Interviewer: How does the starting design, an antibody Fv, sit on its target, a bacterial ABM domain-containing protein?

The target is: MILVTTRMKVLSEKRLELSQTLTSLSDSTRMEKGCQSCDFCQSIEDENQLFLLEEWDTRENLMTHLKSEHFKVLLGAMNFLQEPYKRMFHTVFYPKGMGKISAGNKRQNLIRLSSNL

The Fv is: VH: EVQLVESGGGLVQPGRSLRLSCAASGFTLSSYEMHWARQVPGKGLEWVSGILPLTGYIEYADSVKGRFAMSRDNAKNSLYLEMNSLRTEDTALYYCAKRLFSFTVRTYVALDVWGQGTTVTVSS VL: DIQMTQSPSSLSASVGDRVTITCRASQSILRGLSWYQQKPGKAPKLLINSASNLQSGVPPWFSGSGSGTDFTLTISSLQPEDFATYYCQQGKALPLTFGQGTKVEIK

Predicted starting complex, target first:
């Protein structure tokens, strides 16, 4: 499972517009093959601090999303931030004893993938 | 007061073109997701197209894709629908509408402001 | 596309009656249902968003309930101004889709 986090600090005068755009794009993203969840979040402490939290089942399905028209629209919207967005990709595993892990006796490796796209 | 006013409807022959306008007052049209919908007598309400703020990304209903072109003029606070290759099934009362959005009402698309509509009749 | 099936297509009622209109989605729309009122010659008016949230200025005898696929609009005591056609609309996914409408008529 791949967790994608996108941190965005929006210009105050574009907060309404970006929030609508992110809400609509999140709705579309949830419908895509392999999307397990997609949540648009706003910090209570800073109304301009926005987050997009996504869970994808496979790398292949995520890569298809990253080539999609909706993702291109998201990238275009990133021109309305106070600073460049930060997107991180994380390979996520269940902790031992918190879920079922079929990998057996192999040492678990948490792989952090970080990129700006 | 928040208002939307459609204009540009009329009687046209199949295969012709028509351009609808929607003038907004009391709010900045480009700050909101905006939609066109139509009402066909006997068939009810049908979504036609929508435009996002910022990027101006547009989605169309399959029935009009490739024939209709939605646009926005921020300086005139106006929304447009260019309808090409009109068919008799495009006969309807056309509305523009504004998405309801706030930081507490933002998850689902609901249309809180509608114009009175403009009638398009496509017949030979 | 998500189909919305509304019932009944029409009903006759008297002032003071309790009126119930149902709307069913072809797949789960969570709470993504809106209700509109439309009077002859007028545009639709948003009554309820997100299944149960009354719009400002909507009388308190209107209520909405439901989630998933089954939704209900209730008019607890029908008033003379409430004779109209009512539409449900799903707003979870594009294309936005509407029910066929329910005409509420004077008995």
């Amino acid at each position: 499972m791949i967790l994608v986090t996108t941190r965005m600090k929006v210009l105050s005068e574009k907060r309404l517009e970006l929030s609508q755009t992110l809400t609509s794009l999140s709705d579309s993203t949830r419908m895509e093959k392999g999307c397990q969840s997609c949540d648009f979040c706003q910090s209570i402490e800073d109304e301009n601090q926005l987050f997009l939290l996504e869970e994808w089942d496979t790398r292949e399905n995520l890569m298809t999303h990253l080539k999609s028209e909706h993702f291109k629209v998201l990238l275009g919207a990133m021109n309305f931030l106070q600073e460049p967005y930060k997107r991180m990709f994380h390979t996520v595993f269940y902790p031992k004893g918190m879920g079922k892990i079929s990998a057996g006796n192999k040492r678990q490796n948490l792989i952090r993938l970080s990129s700006n796209l | 007061e928040v208002q939307l006013v459609e204009s540009g409807g009329g009687l046209v022959q199949p295969g012709r073109s028509l351009r609808l306008s929607c003038a907004a007052s009391g709010f900045t049209l480009s700050s909101y997701e905006m939609h066109w919908a139509r009402q066909v007598p006997g068939k009810g309400l049908e979504w036609v197209s929508g435009i996002l703020p910022l990027t101006g990304y547009i989605e169309y209903a399959d029935s009009v894709k490739g024939r209709f072109a939605m646009s926005r003029d921020n300086a005139k606070n106006s929304l447009y629908l260019e309808m090409n290759s009109l068919r008799t099934e495009d006969t309807a009362l056309y509305y523009c509408a504004k998405r309801l959005f706030s930081f507490t009402v933002r998850t689902y698309v609901a249309l809180d402001v509608w114009g009175q509509g403009t009638t398009v009749t496509v017949s030979s | 596309d998500i189909q919305m099936t509304q019932s009944p297509s029409s009903l006759s009622a008297s002032v003071g009656d309790r009126v119930t209109i149902t709307c069913r989605a072809s797949q789960s729309i969570l709470r993504g249902l809106s209700w509109y009122q439309q009077k002859p010659g007028k545009a639709p008016k948003l009554l309820i968003n997100s299944a149960s949230n009354l719009q400002s200025g909507v009388p308190p005898w209107f209520s909405g309930s439901g989630s998933g696929t089954d939704f209900t609009l209730t008019i607890s005591s029908l008033q003379p101004e409430d004779f109209a056609t009512y539409y449900c609309q799903q707003g979870k996914a594009l294309p936005l889709t509407f029910g066929q409408g329910t005409k509420v008529e004077i008995k």

Designer: Its heavy-chain loops lie across two helices. I prefix binder residues H: or L: for heavy or light, leave target residues bare, and number each chain sequentially. Every structure and binding effect here is computed, not measured.

Along one helix, H:S31 hydrogen-bonds to E17, H:E33 and H:R99 bond to S24, and H:Y32 and H:F101 rest on L16. H:L54 nestles against E17, L18 and F80. On the other helix, H:T55 and H:Y57 cover V73, and H:E59 hydrogen-bonds to H70.

Interviewer: How would you rate H:Y32→R/H:F101→L?

Designer: Very harmful, by prediction. In the parent sequence both rings touch L16, and H:F101 also spans S19 and Q20. The mutant has no reliable placement. A charged arginine and a smaller leucine may cover this patch poorly, but I cannot separate their effects.

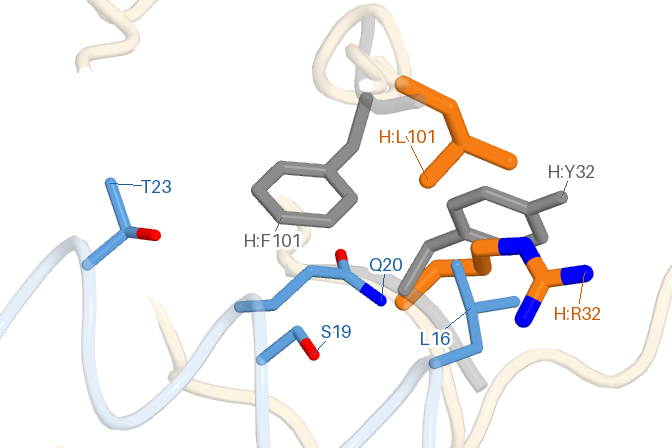
H:Y32→R/H:F101→L near L16, S19 and Q20, with old side chains gray, new ones orange and target residues blue. Each close-up shows one of several predicted models, with close polar atoms joined by dashes; the discussion ignores those that don't recur across predictions.

Interviewer: Is H:S31→L/H:F101→Y expected to increase affinity?

Designer: No, a large decrease is expected, and the model finds no convincing fit. Leucine lacks the hydroxyl that lets H:S31 bond to E17, while tyrosine adds one to a ring lying against the helix. Either could be costly.

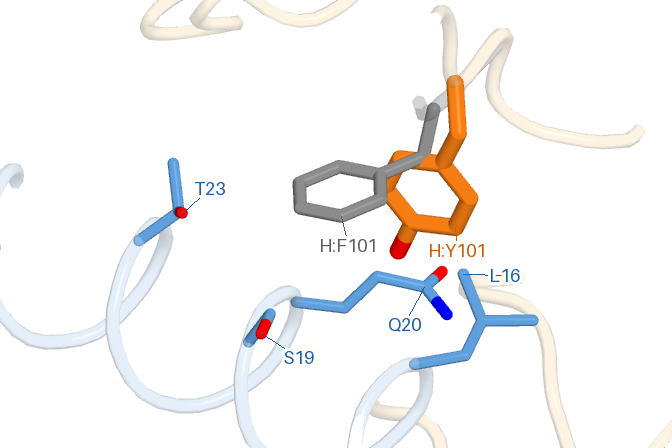
H:F101→Y beside L16, S19, Q20 and T23.

Interviewer: Does H:L52→Y/H:R106→P make a weaker binder?

Designer: Yes, a much weaker one is predicted. H:L52 only grazes T21, S24 and V73, and H:R106 brushes T23 and Q42, yet the mutant has no dependable pose. Tyrosine may be too big for the space between the helices, or proline may distort its loop.

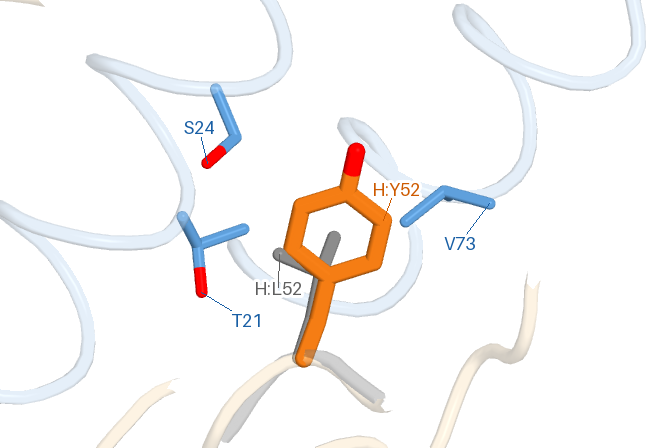
H:L52→Y among T21, S24 and V73.

Interviewer: Does H:R106→S/H:T107→Y make it stick better?

Designer: No, modelled binding gets far worse, with no trustworthy placement. Both original residues are peripheral, with H:T107 just skimming T23 and D27, so their contacts do not explain a loss this large.

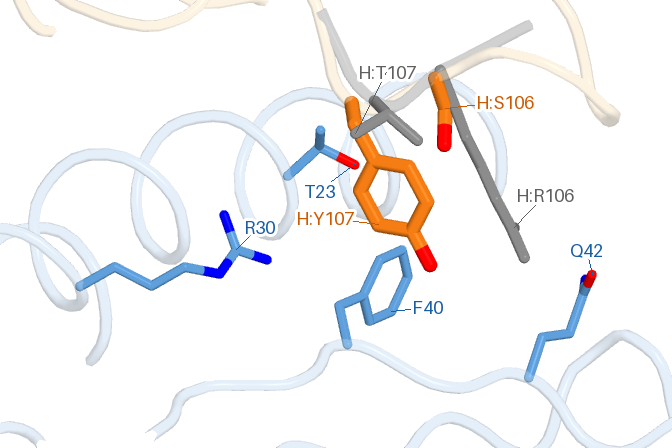
H:R106→S/H:T107→Y near T23, R30, F40 and Q42.

Interviewer: Is H:E33→I/H:T107→N an improvement or a regression?

Designer: A predicted improvement, and it becomes the parent sequence. H:I33 keeps the backbone hydrogen bond to Q20 and now packs against that residue, while H:N107 makes no lasting contact. The bonds from H:E33 and H:R99 to S24 disappear, as does the packing of H:P53 on Q20. Burying a carboxylate is expensive, so a nonpolar side chain may suit H:33 better, though the two mutations share the credit.

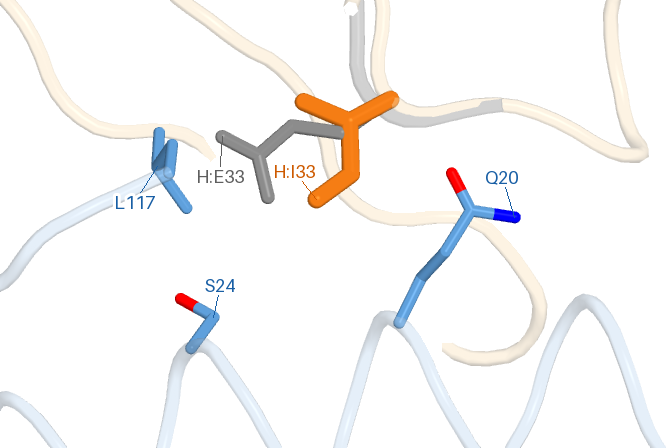
H:E33→I beside Q20 and S24.

Interviewer: How do you rate H:S31→K/H:Y57→H?

Designer: Most likely neutral in the model, so the parent stays. H:K31 forms a salt bridge with E17 and bonds to the backbone of E13. Meanwhile, H:H57 keeps V73 but loses the tyrosine's contacts with E69 and H70. A gain and a loss may cancel, or both may be small.

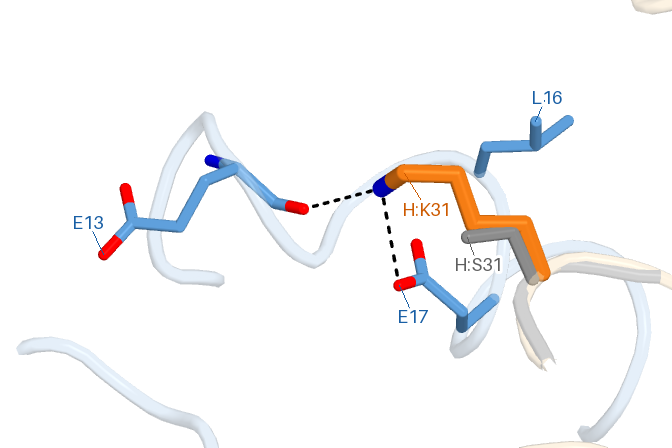
H:S31→K with E13, L16 and E17.

Interviewer: Should we expect higher affinity from H:Y57→S/H:R106→P?

Designer: No, a decrease is expected. Serine also keeps only V73, and H:E59 loses its bond to H70. Proline gives up the contact that H:R106 makes with F40 in the current parent, and H:F101 leaves T23, although H:F103 gains L16. Thinner coverage of the second helix is a plausible cause, but the proline may contribute.

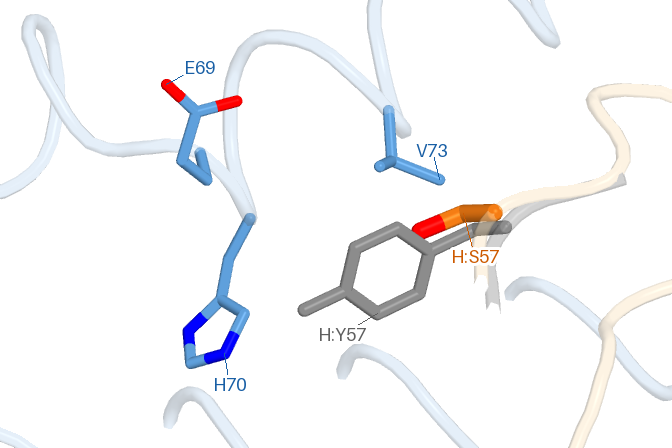
H:Y57→S facing E69, H70 and V73.

Interviewer: Would H:L54→Y/H:F101→L weaken binding?

Designer: Yes, severely, the prediction says. H:L54 fits among K14, E17, L18 and F80, where tyrosine could be cramped, and leucine again replaces the ring that lies along L16, S19, Q20 and T23. With no credible pose for the mutant, both remain suspects.

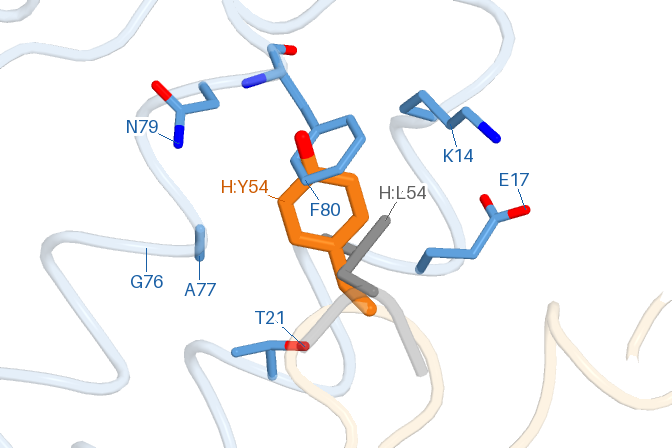
H:L54→Y near K14, E17, A77 and F80.

Interviewer: In the light chain, does L:A93→I/L:P95→H help it stick?

Designer: No, predicted binding stays roughly where it is, and the parent is kept. Neither original residue holds the target. L:I93 now packs against L25, S28 and H70 and makes a backbone hydrogen bond to S24, while L:H95 stays unengaged.

The binder shifts, however. It gains contacts from H:R99 to S24 and H:F103 to L16, but H:T55 leaves V73, H:Y57 leaves H70, and H:R106 approaches the similarly charged R30. It appears to trade one set of contacts for another.

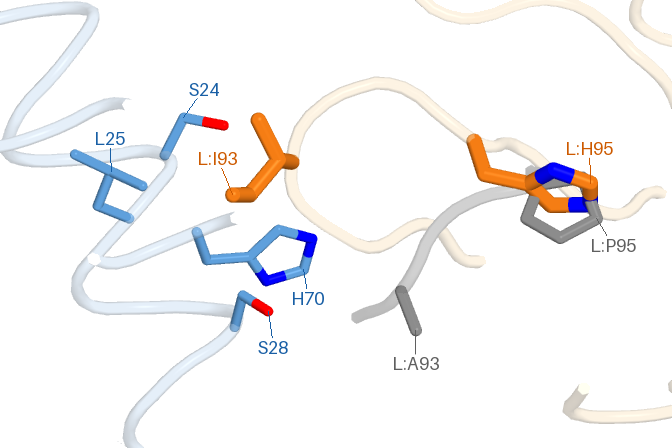
L:A93→I/L:P95→H with S24, L25, S28 and H70, the old binder overlaid on the new pose.

Interviewer: Where does H:P53→Q/L:P95→Y stand against the parent sequence?

Designer: On par by prediction, so it is not carried forward. H:P53 rests on E17, whereas neither new side chain settles on the target. The pose moves, bringing H:L52 onto T21, H:L54 onto A77 and H:F103 onto L16, while H:S31 loses packing on E17 and H:T55 leaves V73 and G76. The rearrangement seems to break even.

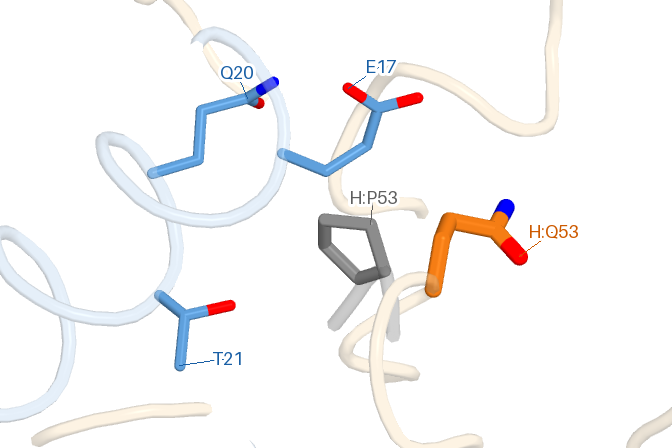
H:P53→Q near E17, Q20 and T21.

Interviewer: What is your rating of L:A93→G/L:P95→K?

Designer: Most likely beneficial, as modelled, and this is the new parent sequence. L:G93 makes a backbone hydrogen bond to D27, where alanine has no stable contact, and neighboring L:K92 now lies against M31. L:K95 itself holds nothing. H:F101 leaves T23 and H:F103 gains L16, but that also happens in mutants that do not improve.

Gaining glycine and losing proline both give a backbone more freedom, which may let this loop reach the helix. Neither mutation can be credited alone.

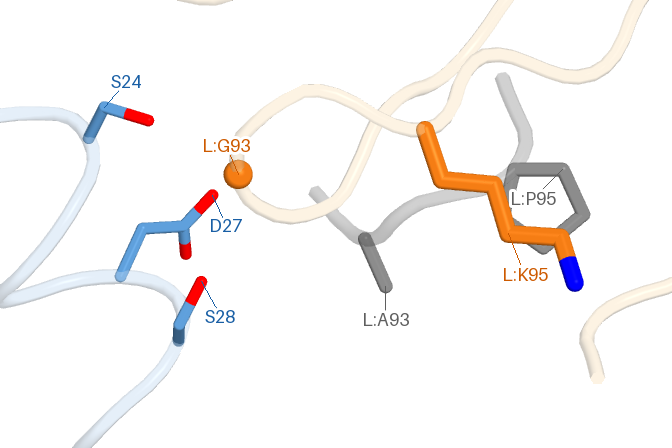
L:A93→G/L:P95→K near S24, D27 and S28, the old binder overlaid on the new pose.

Interviewer: Is an affinity gain expected from H:E59→D/L:L94→P?

Designer: No real change is expected, and the parent stands. Aspartate, one carbon shorter, loses the hydrogen bond to H70. L:P94 packs against D27 and S28, where leucine only brushes S24, and H:R99 gains a salt bridge with D27. These may offset each other.

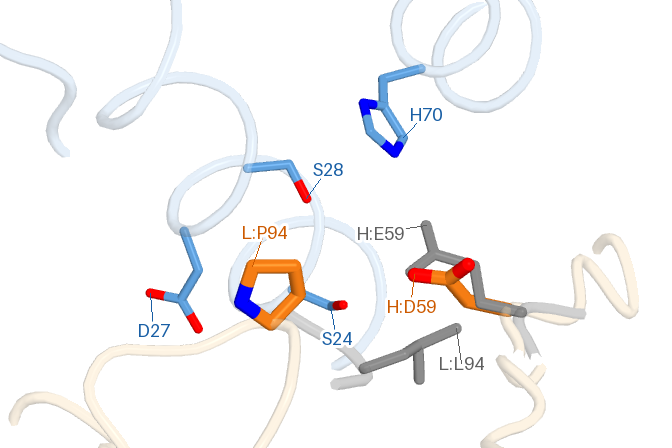
H:E59→D/L:L94→P with S24, D27, S28 and H70.

Interviewer: Is the H:L52→F/H:F101→L mutant a weaker binder?

Designer: Yes, far weaker in the model, which cannot place it with confidence. H:L52 now sits against T21, where a ring may crowd it. H:F101→L has accompanied three different partners, each time with a collapse, which suggests the phenylalanine matters without proving it.

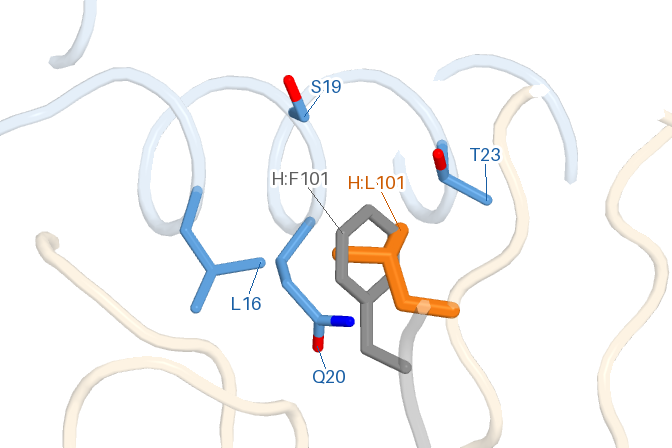
H:F101→L beside L16, S19, Q20 and T23.

Interviewer: Does H:S31→E/H:L52→I tighten binding?

Designer: No, computed binding is far worse. H:E31 keeps the backbone bond to Q20 and touches L16, but replaces the hydrogen bond to E17 with a negative charge beside that glutamate. H:I52, branched nearer its backbone, only skims T21 and V73. Repulsion would fit with lysine being tolerated at H:31, though looser packing may add to the loss.

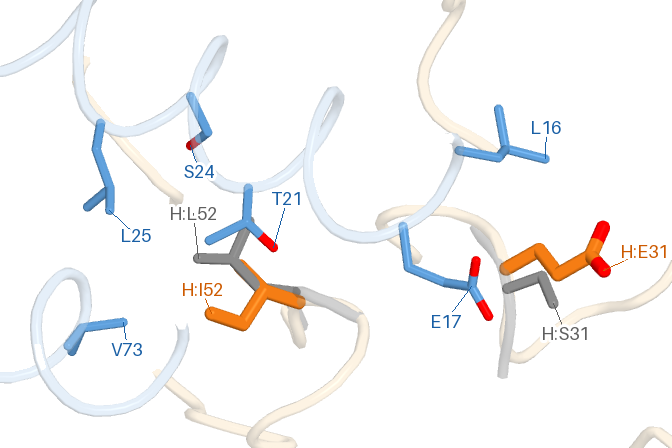
H:S31→E/H:L52→I near L16, E17, T21 and V73.

Interviewer: Which design comes out best overall?

Designer: The one carrying H:E33→I/H:T107→N and L:A93→G/L:P95→K. It is predicted to bind far better than the start, with a confidently modelled interface.

Its sequence is: VH: EVQLVESGGGLVQPGRSLRLSCAASGFTLSSYIMHWARQVPGKGLEWVSGILPLTGYIEYADSVKGRFAMSRDNAKNSLYLEMNSLRTEDTALYYCAKRLFSFTVRNYVALDVWGQGTTVTVSS VL: DIQMTQSPSSLSASVGDRVTITCRASQSILRGLSWYQQKPGKAPKLLINSASNLQSGVPPWFSGSGSGTDFTLTISSLQPEDFATYYCQQGKGLKLTFGQGTKVEIK

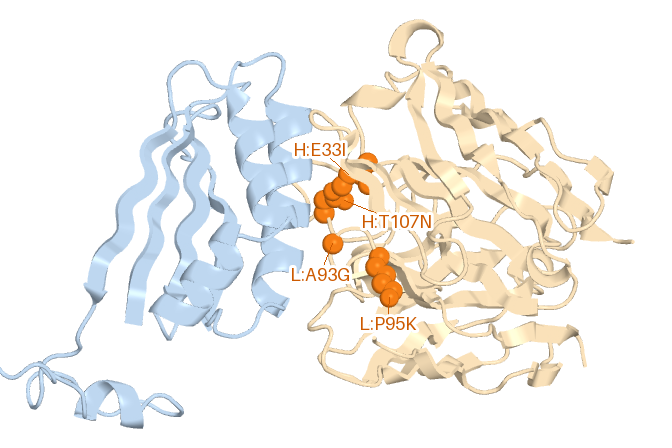
The final complex, with the target pale blue, the binder pale orange and side chains that differ from the start as orange spheres.

Interviewer: What does this target want from a binder?

Designer: The predictions favor close packing along the helix from R15 to M31, though paired mutations make each preference an inference. They favor aromatic rings at H:32, H:101 and H:103 around L16, isoleucine at H:33 against Q20, and leucines at H:52 and H:54 against T21 and the L18–F80 patch. H:31 suits a hydrogen-bond donor for E17, serine or possibly lysine.

On the other helix, they favor keeping H:T55 and a ring at H:57 over V73, while the H:E59 bond to H70 looks negotiable. In the light chain, they favor glycine at L:93, paired with lysine at L:95, so that the backbone meets D27.

They argue against a negative charge beside E17, bulky rings at H:52 or H:54, a tiny side chain at H:57, and replacing H:F101. New contacts alone are no guarantee, since several mutants gain some while giving up others and end level with their parent.